Antibody variants against a Xanthomonadaceae helix-turn-helix protein

The target was an HTH cro/C1-type domain-containing protein from Xanthomonadaceae.

Target sequence: MSDERQQFSQRLAEAMRTLGYEPRPAVLFRLFNAKYRGRSVSFQTTSRWLNGHSMPEQDKLQVLAALFGIEPQVLRFGKDSKHRVAETQAAWPSGTGARERQVIEAFLALPPKRRELVGELVKALSKT

Starting antibody Fv, with each chain numbered sequentially: VH: QVQLVQSGAEVKKPGSSVKVSCKASGGSLSELIVSWVRQAPGQGLEWMGGIDLPSRFLNYAQKFQGRVTITADESSAYMELSSLRSEDTAVYYCATLDDKDESSGLHYWGQGTLVTVSS VL: DIQMTQSPSTLSASVGDRVTITCRASQNIYDNLAWYQQKPGKAPNLLIYKADLLETGVPSRFSGSGSGTEFTLTISSLQPDDLATYYCQQNTQSPTFGQGTKVEVK

The two are predicted to dock like this:
């Protein structure tokens, strides 16, 4: 049960250190809430993420992944994510077809620089 | 709903220590954050410190660092304040915070424990 | 530490009046602000958390607003039961309380 939470906390701390941040709740609190557009997380929430006592919801996971330049699936499940296909499908919005899922999975597999390029293209196509 | 019951009033001499207990009734502390807040007579509220029980993370107000110790067991949280002075005369409250990531308020409060430090 | 400054310190108003209490944080606390009501001889009661979320059982005449450094507690129609001292609290790494606002009913 807590093994998954502990592994997540270790990956989160490592991702923070890789970008030169101390993996402390106060640091994560400021970084996360500066970027997250929803209601802020509490200091206690960031403490529990870093100490392996809770898991973030999907929208918060994506913010963490973006903050530290790591794929959400890698942050959530680790590098070996082959067995995550079923859980990925469970997280898909209702009505998402197989073709759309393949495109999204291919996007998430791109290096960060290429993901930024695709993101800019989507923005351009979405504007009137 | 969680009810918090604190230990009774205490009269202490300067230089001694006091340990106030806070017990959950009708629920458990195990998923909660327990904070300690005091209020001197005629004064406002002052946060002293807290413990996040799932993670055991402790956080102390700078003013009390070195004098306050917060502990917990399965059913109760405790706050010990050492090297008491007359200025420590106050009502001491325990209060709990839900561990949901959108919560930021102390939802349940104990009845308070009056600690009188007389010289 | 983040300082919380309430205004006014004391407020006197008539039953039915709209009452506003403000709270300023010395730093950005986002929406991590709570409001408490304390009656004499009693423990505080939570009114508002996350700046604008009403705690269960609190009358709808209470509301909160604000984000960042400026926050407001509003009582839309003051009742005699609202005679109390009100505190704001930021809940970040080291929570701190405002100094309190005593509300008196004329």
């Amino acid at each position: 049960m807590s093994d998954e939470r502990q592994q997540f906390s270790q990956r989160l701390a490592e991702a923070m250190r890789t970008l030169g941040y101390e993996p402390r709740p106060a640091v994560l609190f400021r970084l996360f809430n500066a970027k997250y557009r929803g209601r802020s997380v509490s200091f206690q929430t960031t403490s529990r993420w870093l100490n392996g006592h809770s898991m973030p919801e999907q929208d918060k996971l994506q913010v963490l992944a973006a903050l530290f330049g790591i794929e959400p699936q890698v942050l959530r499940f680790g590098k070996d994510s082959k067995h995550r296909v079923a859980e990925t499908q469970a997280a898909w919005p209702s009505g998402t077809g197989a073709r759309e899922r393949q495109v999204i999975e291919a996007f998430l597999a791109l290096p960060p620089k290429r993901r930024e390029l695709v993101g800019e293209l989507v923005k351009a196509l979405s504007k009137t | 709903q969680v009810q918090l019951v604190q230990s009774g009033a205490e009269v202490k001499k300067p230089g001694s220590s006091v340990k106030v207990s806070c017990k959950a009734s009708g629920g458990s502390l195990s998923e909660l954050i327990v904070s300690w807040v005091r209020q001197a007579p005629g004064q406002g509220l002052e946060w002293m410190g807290g413990i996040d029980l799932p993670s055991r993370f402790l956080n102390y107000a700078q003013k009390f660092q070195g004098r306050v110790t917060i502990t917990a067991d399965e059913s109760s949280a405790y706050m010990e304040l050492s090297s008491l002075r007359s200025e420590d005369t106050a009502v001491y409250y325990c209060a709990t915070l839900d561990d949901k990531d959108e919560s930021s308020g102390l939802h349940y409060w104990g009845q308070g424990t009056l600690v009188t430090v007389s010289s | 530490d983040i300082q919380m400054t309430q205004s006014p310190s004391t407020l006197s108003a008539s039953v039915g009046d709209r009452v506003t209490i403000t709270c300023r944080a010395s730093q950005n606390i986002y929406d991590n602000l709570a409001w408490y009501q304390q009656k004499p001889g009693k423990a505080p009661n939570l009114l508002i958390y996350k700046a604008d979320l009403l705690e269960t059982g609190v009358p709808s005449r209470f509301s909160g607003s604000g984000s960042g450094t400026e926050f407001t507690l509003t009582i839309s129609s003051l009742q005699p039961d609202d005679l109390a001292t009100y505190y704001c609290q930021q809940n970040t790494q080291s929570p701190t309380f405002g100094q309190g606002t005593k509300v008196e009913v004329k």

All structures and changes in binding described here were predicted, and none was measured.

The first variant, H:Asp52Trp/L:Asp31Gln, scored below the starting design. H:Asp52, in the heavy chain's CDR-H2, had formed a salt bridge with target Arg48 (target residues carry no prefix). L:Asp31, in the light chain's CDR-L1, had paired with Arg39 and hydrogen-bonded to Ser40. The variant could not be placed reliably on the target. Removing acids that faced arginines was a plausible cause, though the effects could not be separated.

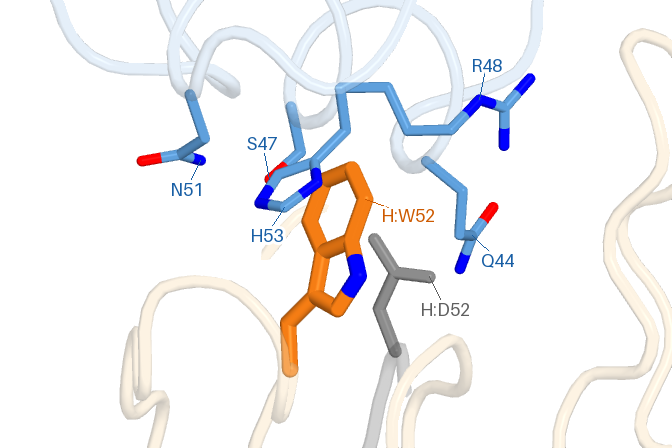
H:Asp52Trp near target Gln44, Arg48 and His53, with the old side chain in gray, the new one in orange and target residues in blue. Throughout, dashed lines are the polar contacts of just the one model drawn; a bond that most other predictions lack is treated as absent in the text.

H:Asp99Glu, in CDR-H3, was expected to reduce affinity. The aspartate had made a backbone hydrogen bond to Arg48, while the glutamate variant had no dependable binding geometry. The charge was unchanged, so the extra length may have been hard to accommodate.

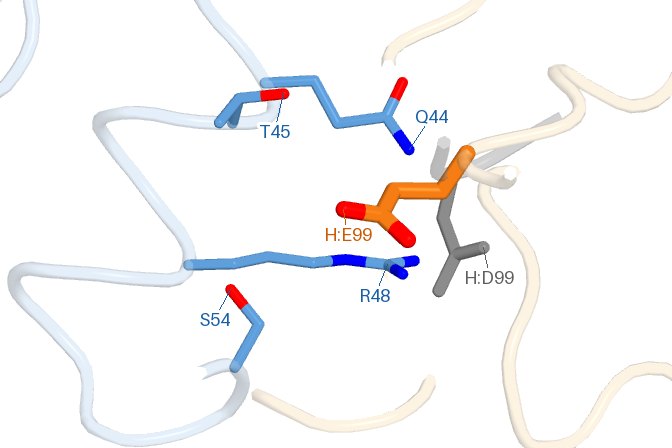
H:Asp99Glu beside target Gln44, Thr45 and Arg48.

With H:Ser55Thr/L:Asn32Leu, predicted affinity increased greatly. In CDR-H2, the serine had rested against His53, and the threonine also reached Arg48 and Asn51. In CDR-L1, the asparagine's hydrogen bond to Ser40 gave way to leucine packing against Phe29 and Ser40. Elsewhere, H:Asp101 no longer sat near the like-charged Glu57. Both new side chains added nonpolar surface, which probably improved the fit, but neither could be credited alone. This variant became the current lead.

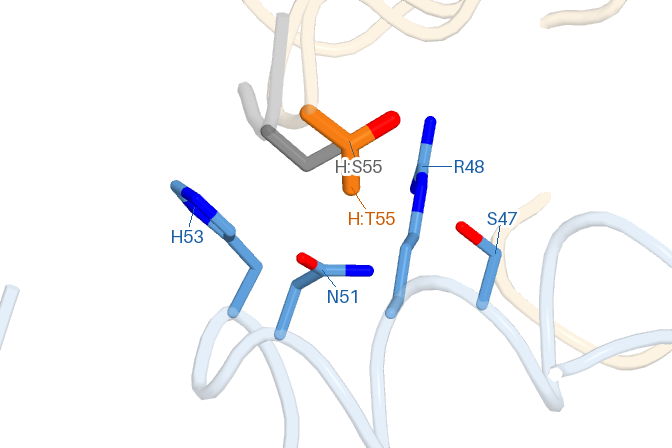
H:Ser55Thr with target Arg48, Asn51 and His53.

The next change, L:Tyr30Glu, was predicted to be deleterious. The CDR-L1 tyrosine had lain against Phe29 and Asn33 on a target helix, whereas glutamate only grazed Asn33, Ala34 and Ser40. A flexible acid was apparently a poor substitute for the broad face of a ring.

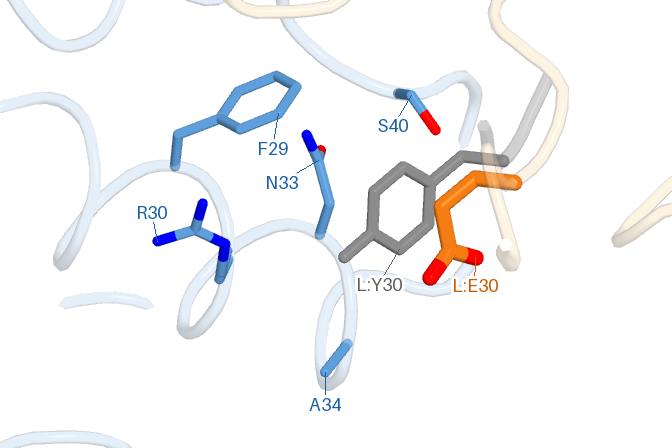
L:Tyr30Glu near target Phe29, Asn33, Ala34 and Ser40.

H:Leu32Asp was predicted to be neutral, and the current lead stayed as it was. Both leucine and aspartate at this CDR-H1 position only brushed Arg48. An acid near an arginine seemed to offer little without a close approach.

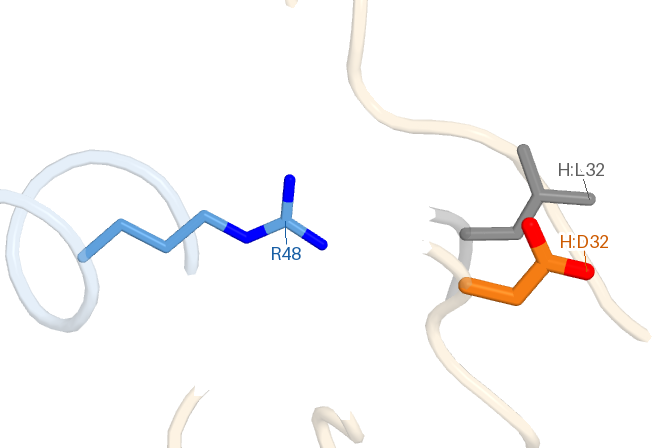
H:Leu32Asp and target Arg48.

The modelled interface improved with L:Tyr30Phe, which was carried forward. Where tyrosine had packed against Phe29 and Asn33, phenylalanine lay along Arg30, Asn33 and Ala34. The hydroxyl had no evident hydrogen-bonding partner on the target, and removing it may have let the ring settle more comfortably on the helix.

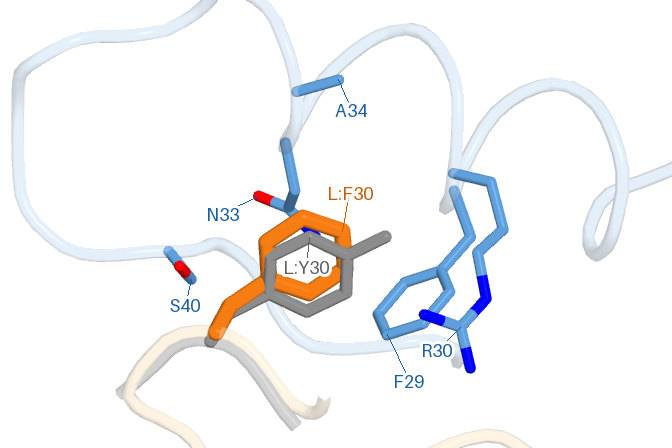
L:Tyr30Phe among target Phe29, Arg30, Asn33 and Ala34.

H:Asp52Pro/H:Glu102Ile scored far below the current lead. H:Asp52 had packed against Gln44 and paired with Arg48, while H:Glu102 in CDR-H3 had formed a salt bridge with Lys60. No trustworthy arrangement of the complex emerged. Neither replacement could supply the missing charge, and proline may also have distorted CDR-H2, but their shares of the loss were unknown.

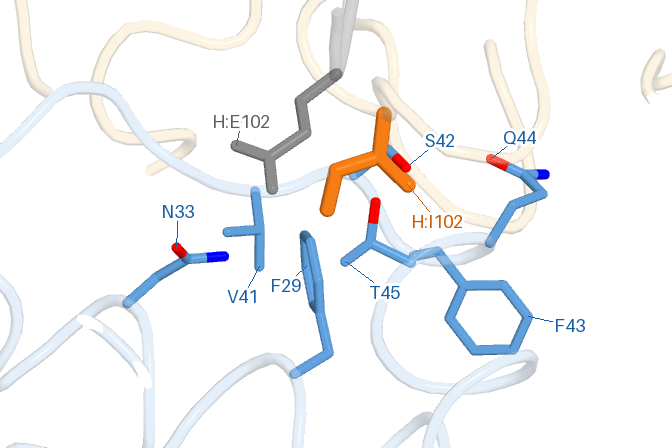
H:Glu102Ile near target Ser42, Gln44 and Thr45, with the variant superimposed on the earlier design's pose.

Predicted affinity decreased with L:Asp31Ser/L:Asp52Gly. The serine kept the aspartate's hydrogen bonds to Ser40 and added a backbone one. In CDR-L2, however, L:Asp52 had formed a salt bridge with Arg39, which glycine hardly reached. Losing negative charge beside this arginine-bearing target loop was a likely explanation, with either change possibly contributing.

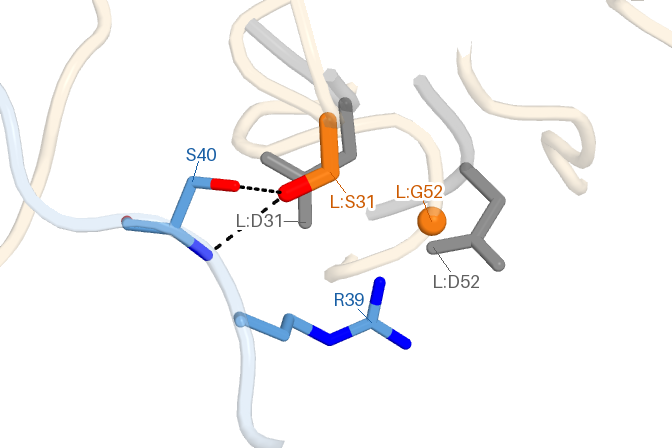
L:Asp31Ser/L:Asp52Gly beside target Arg39 and Ser40.

L:Phe30Leu was expected to reduce affinity. Leucine retained Asn33 and touched Ser40, but gave up the ring's packing against Arg30 and Ala34. This suggested that being hydrophobic was not enough, and that the size and flatness of the side chain mattered.

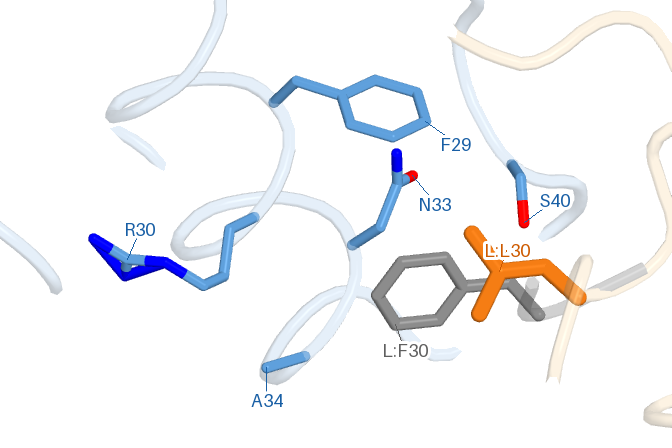
L:Phe30Leu with target Arg30, Asn33, Ala34 and Ser40.

On introducing H:Asp52Leu, the modelled interface deteriorated sharply. Leucine still packed against Gln44 but could not form the salt bridge to Arg48. H:Asp99 took up that arginine while losing its hydrogen bond to Thr45, and the links from H:Glu31 to Arg48 and H:Glu102 to Lys60 disappeared. This single change suggested that H:Asp52 organized a wider polar network, and that a salt bridge from another position could not replace it.

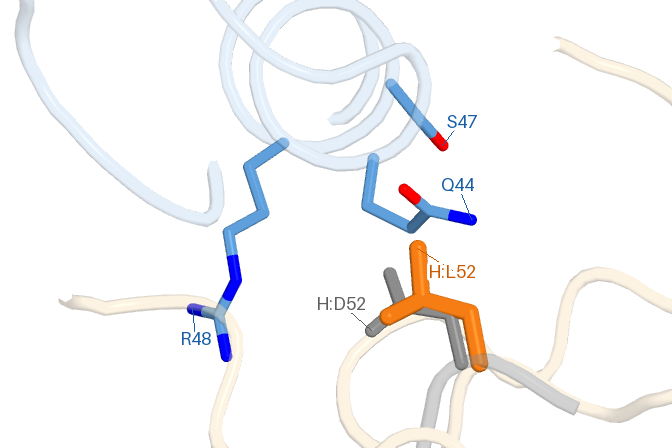
H:Asp52Leu near target Gln44, Ser47 and Arg48.

L:Asp31Gln, now on its own, scored below the current lead. Glutamine made the same hydrogen bonds to Ser40 and its backbone as aspartate had, so the contacts did not explain the result. Weaker attraction to nearby Arg39 was one possibility, consistent with the earlier variants that had removed this charge.

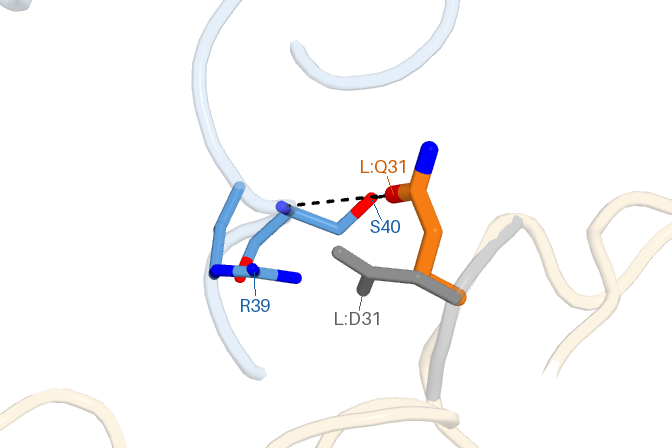
L:Asp31Gln beside target Arg39 and Ser40.

The pair H:Glu31Arg/L:Leu32Val was predicted to be deleterious. Arginine in CDR-H1 preserved the backbone hydrogen bond to Arg48, but put a positive charge near that positive residue. The shorter valine kept Phe29 and lost Ser40, and H:Asp99 lost its hydrogen bonds to Ser42 and Thr45. Repulsion, reduced packing or both could have been responsible.

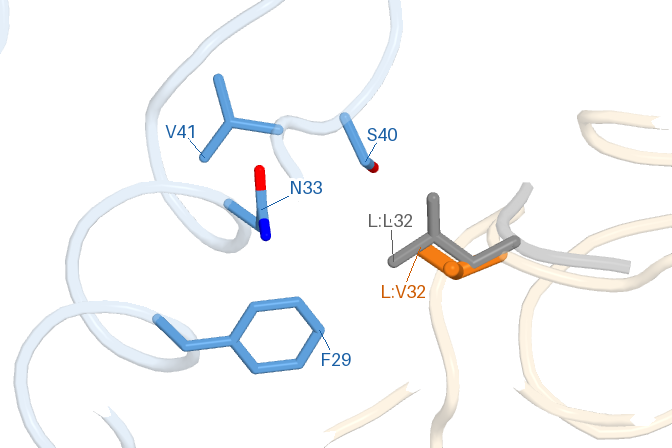
L:Leu32Val near target Phe29, Asn33 and Ser40.

With L:Phe30Met, predicted affinity decreased. Methionine packed against Phe29 and Asn33 rather than along Arg30, Asn33 and Ala34. As with leucine, a nonpolar chain seemed unable to stand in for a rigid aromatic ring.

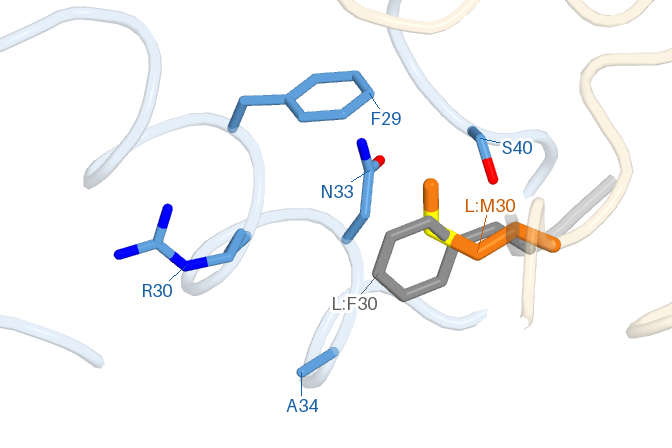
L:Phe30Met among target Phe29, Arg30, Asn33 and Ala34.

The modelled interface deteriorated with L:Phe30Arg. Arginine stayed against Asn33 and formed hydrogen bonds to Ser40 and the backbones of Asn33 and Tyr36, but abandoned Arg30 and Ala34. The new bonds apparently did not repay the lost ring packing, and a positive charge may have been unwelcome near Arg30 and Arg39.

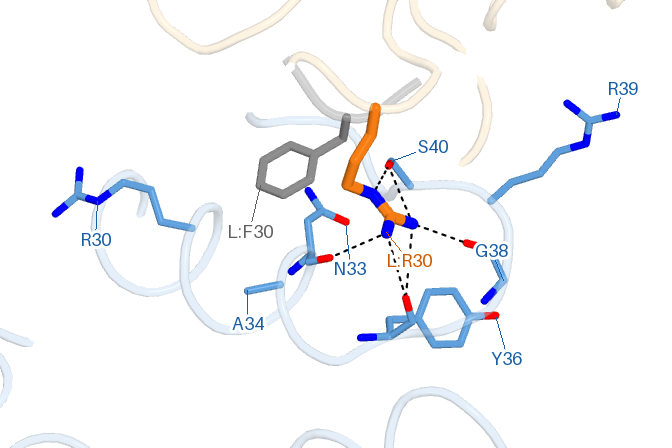
L:Phe30Arg with target Arg30, Asn33, Tyr36 and Ser40.

H:Asp52Asn/H:Phe57Met was expected to reduce affinity. Asparagine, similar in shape to aspartate but uncharged, lost the Arg48 salt bridge and only skimmed Gln44. Methionine left Phe43, against which the CDR-H2 phenylalanine had packed, for faint contact with Ser47 and Asn51. H:Asp99 again paired with Arg48, while H:Pro54 lost its packing on that residue. The outcome fitted a need for charge at H:52, although the missing ring could also have mattered.

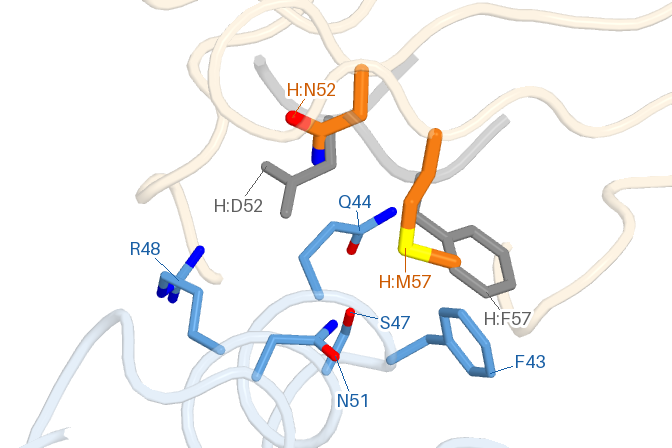
H:Asp52Asn/H:Phe57Met near target Phe43, Gln44, Arg48 and Asn51.

L:Gln93Glu, in CDR-L3, was predicted to be beneficial and became the current lead. Glutamine had packed against Phe43. Glutamate kept that contact, extended to Ala26 and Phe29, and formed a salt bridge with Arg30, although L:Phe30 slipped off Ala34. Because the two side chains are so alike in size, the new charge pairing was the likeliest source of the gain.

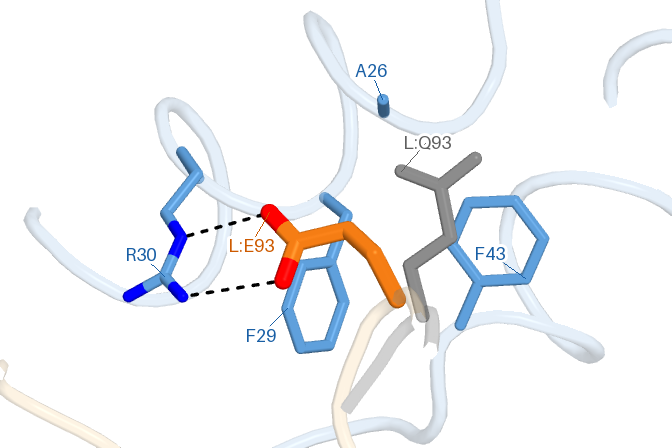
L:Gln93Glu with target Ala26, Phe29, Arg30 and Phe43.

The best design overall combined H:Ser55Thr/L:Tyr30Phe/L:Asn32Leu/L:Gln93Glu. It scored far above the starting design, and its interface was predicted with confidence.

Final sequence: VH: QVQLVQSGAEVKKPGSSVKVSCKASGGSLSELIVSWVRQAPGQGLEWMGGIDLPTRFLNYAQKFQGRVTITADESSAYMELSSLRSEDTAVYYCATLDDKDESSGLHYWGQGTLVTVSS VL: DIQMTQSPSTLSASVGDRVTITCRASQNIFDLLAWYQQKPGKAPNLLIYKADLLETGVPSRFSGSGSGTEFTLTISSLQPDDLATYYCQQNTESPTFGQGTKVEVK

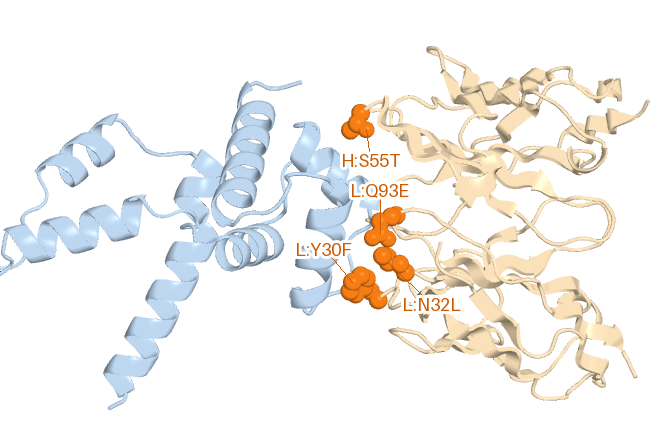
The whole final complex, with the target in pale blue, the binder in pale orange and side chains that differ from the start as orange spheres.

For this target, the predictions favored acids placed where they could engage its arginines: H:Asp52 at Arg48, L:Glu93 at Arg30 and L:Asp52 at Arg39, the last changed only as part of a pair. They also favored the short aspartates at L:31 and H:99, which hydrogen-bonded to Ser40 and to Ser42 and Thr45, respectively. For packing, they preferred phenylalanine at L:30 against the helix bearing Phe29, Arg30 and Asn33. Leucine at L:32 against Phe29 and Ser40 was favored jointly with threonine at H:55 against Arg48 and His53, and H:Phe57 remained against Phe43.

The predictions argued most strongly against replacing H:Asp52 with a nonpolar residue. They also disfavored removing the charge at L:31, lengthening H:Asp99, and exchanging the L:30 ring for an aliphatic or charged chain, even one that added hydrogen bonds. An extra acid at the fringe of the interface, as at H:32, brought no predicted benefit.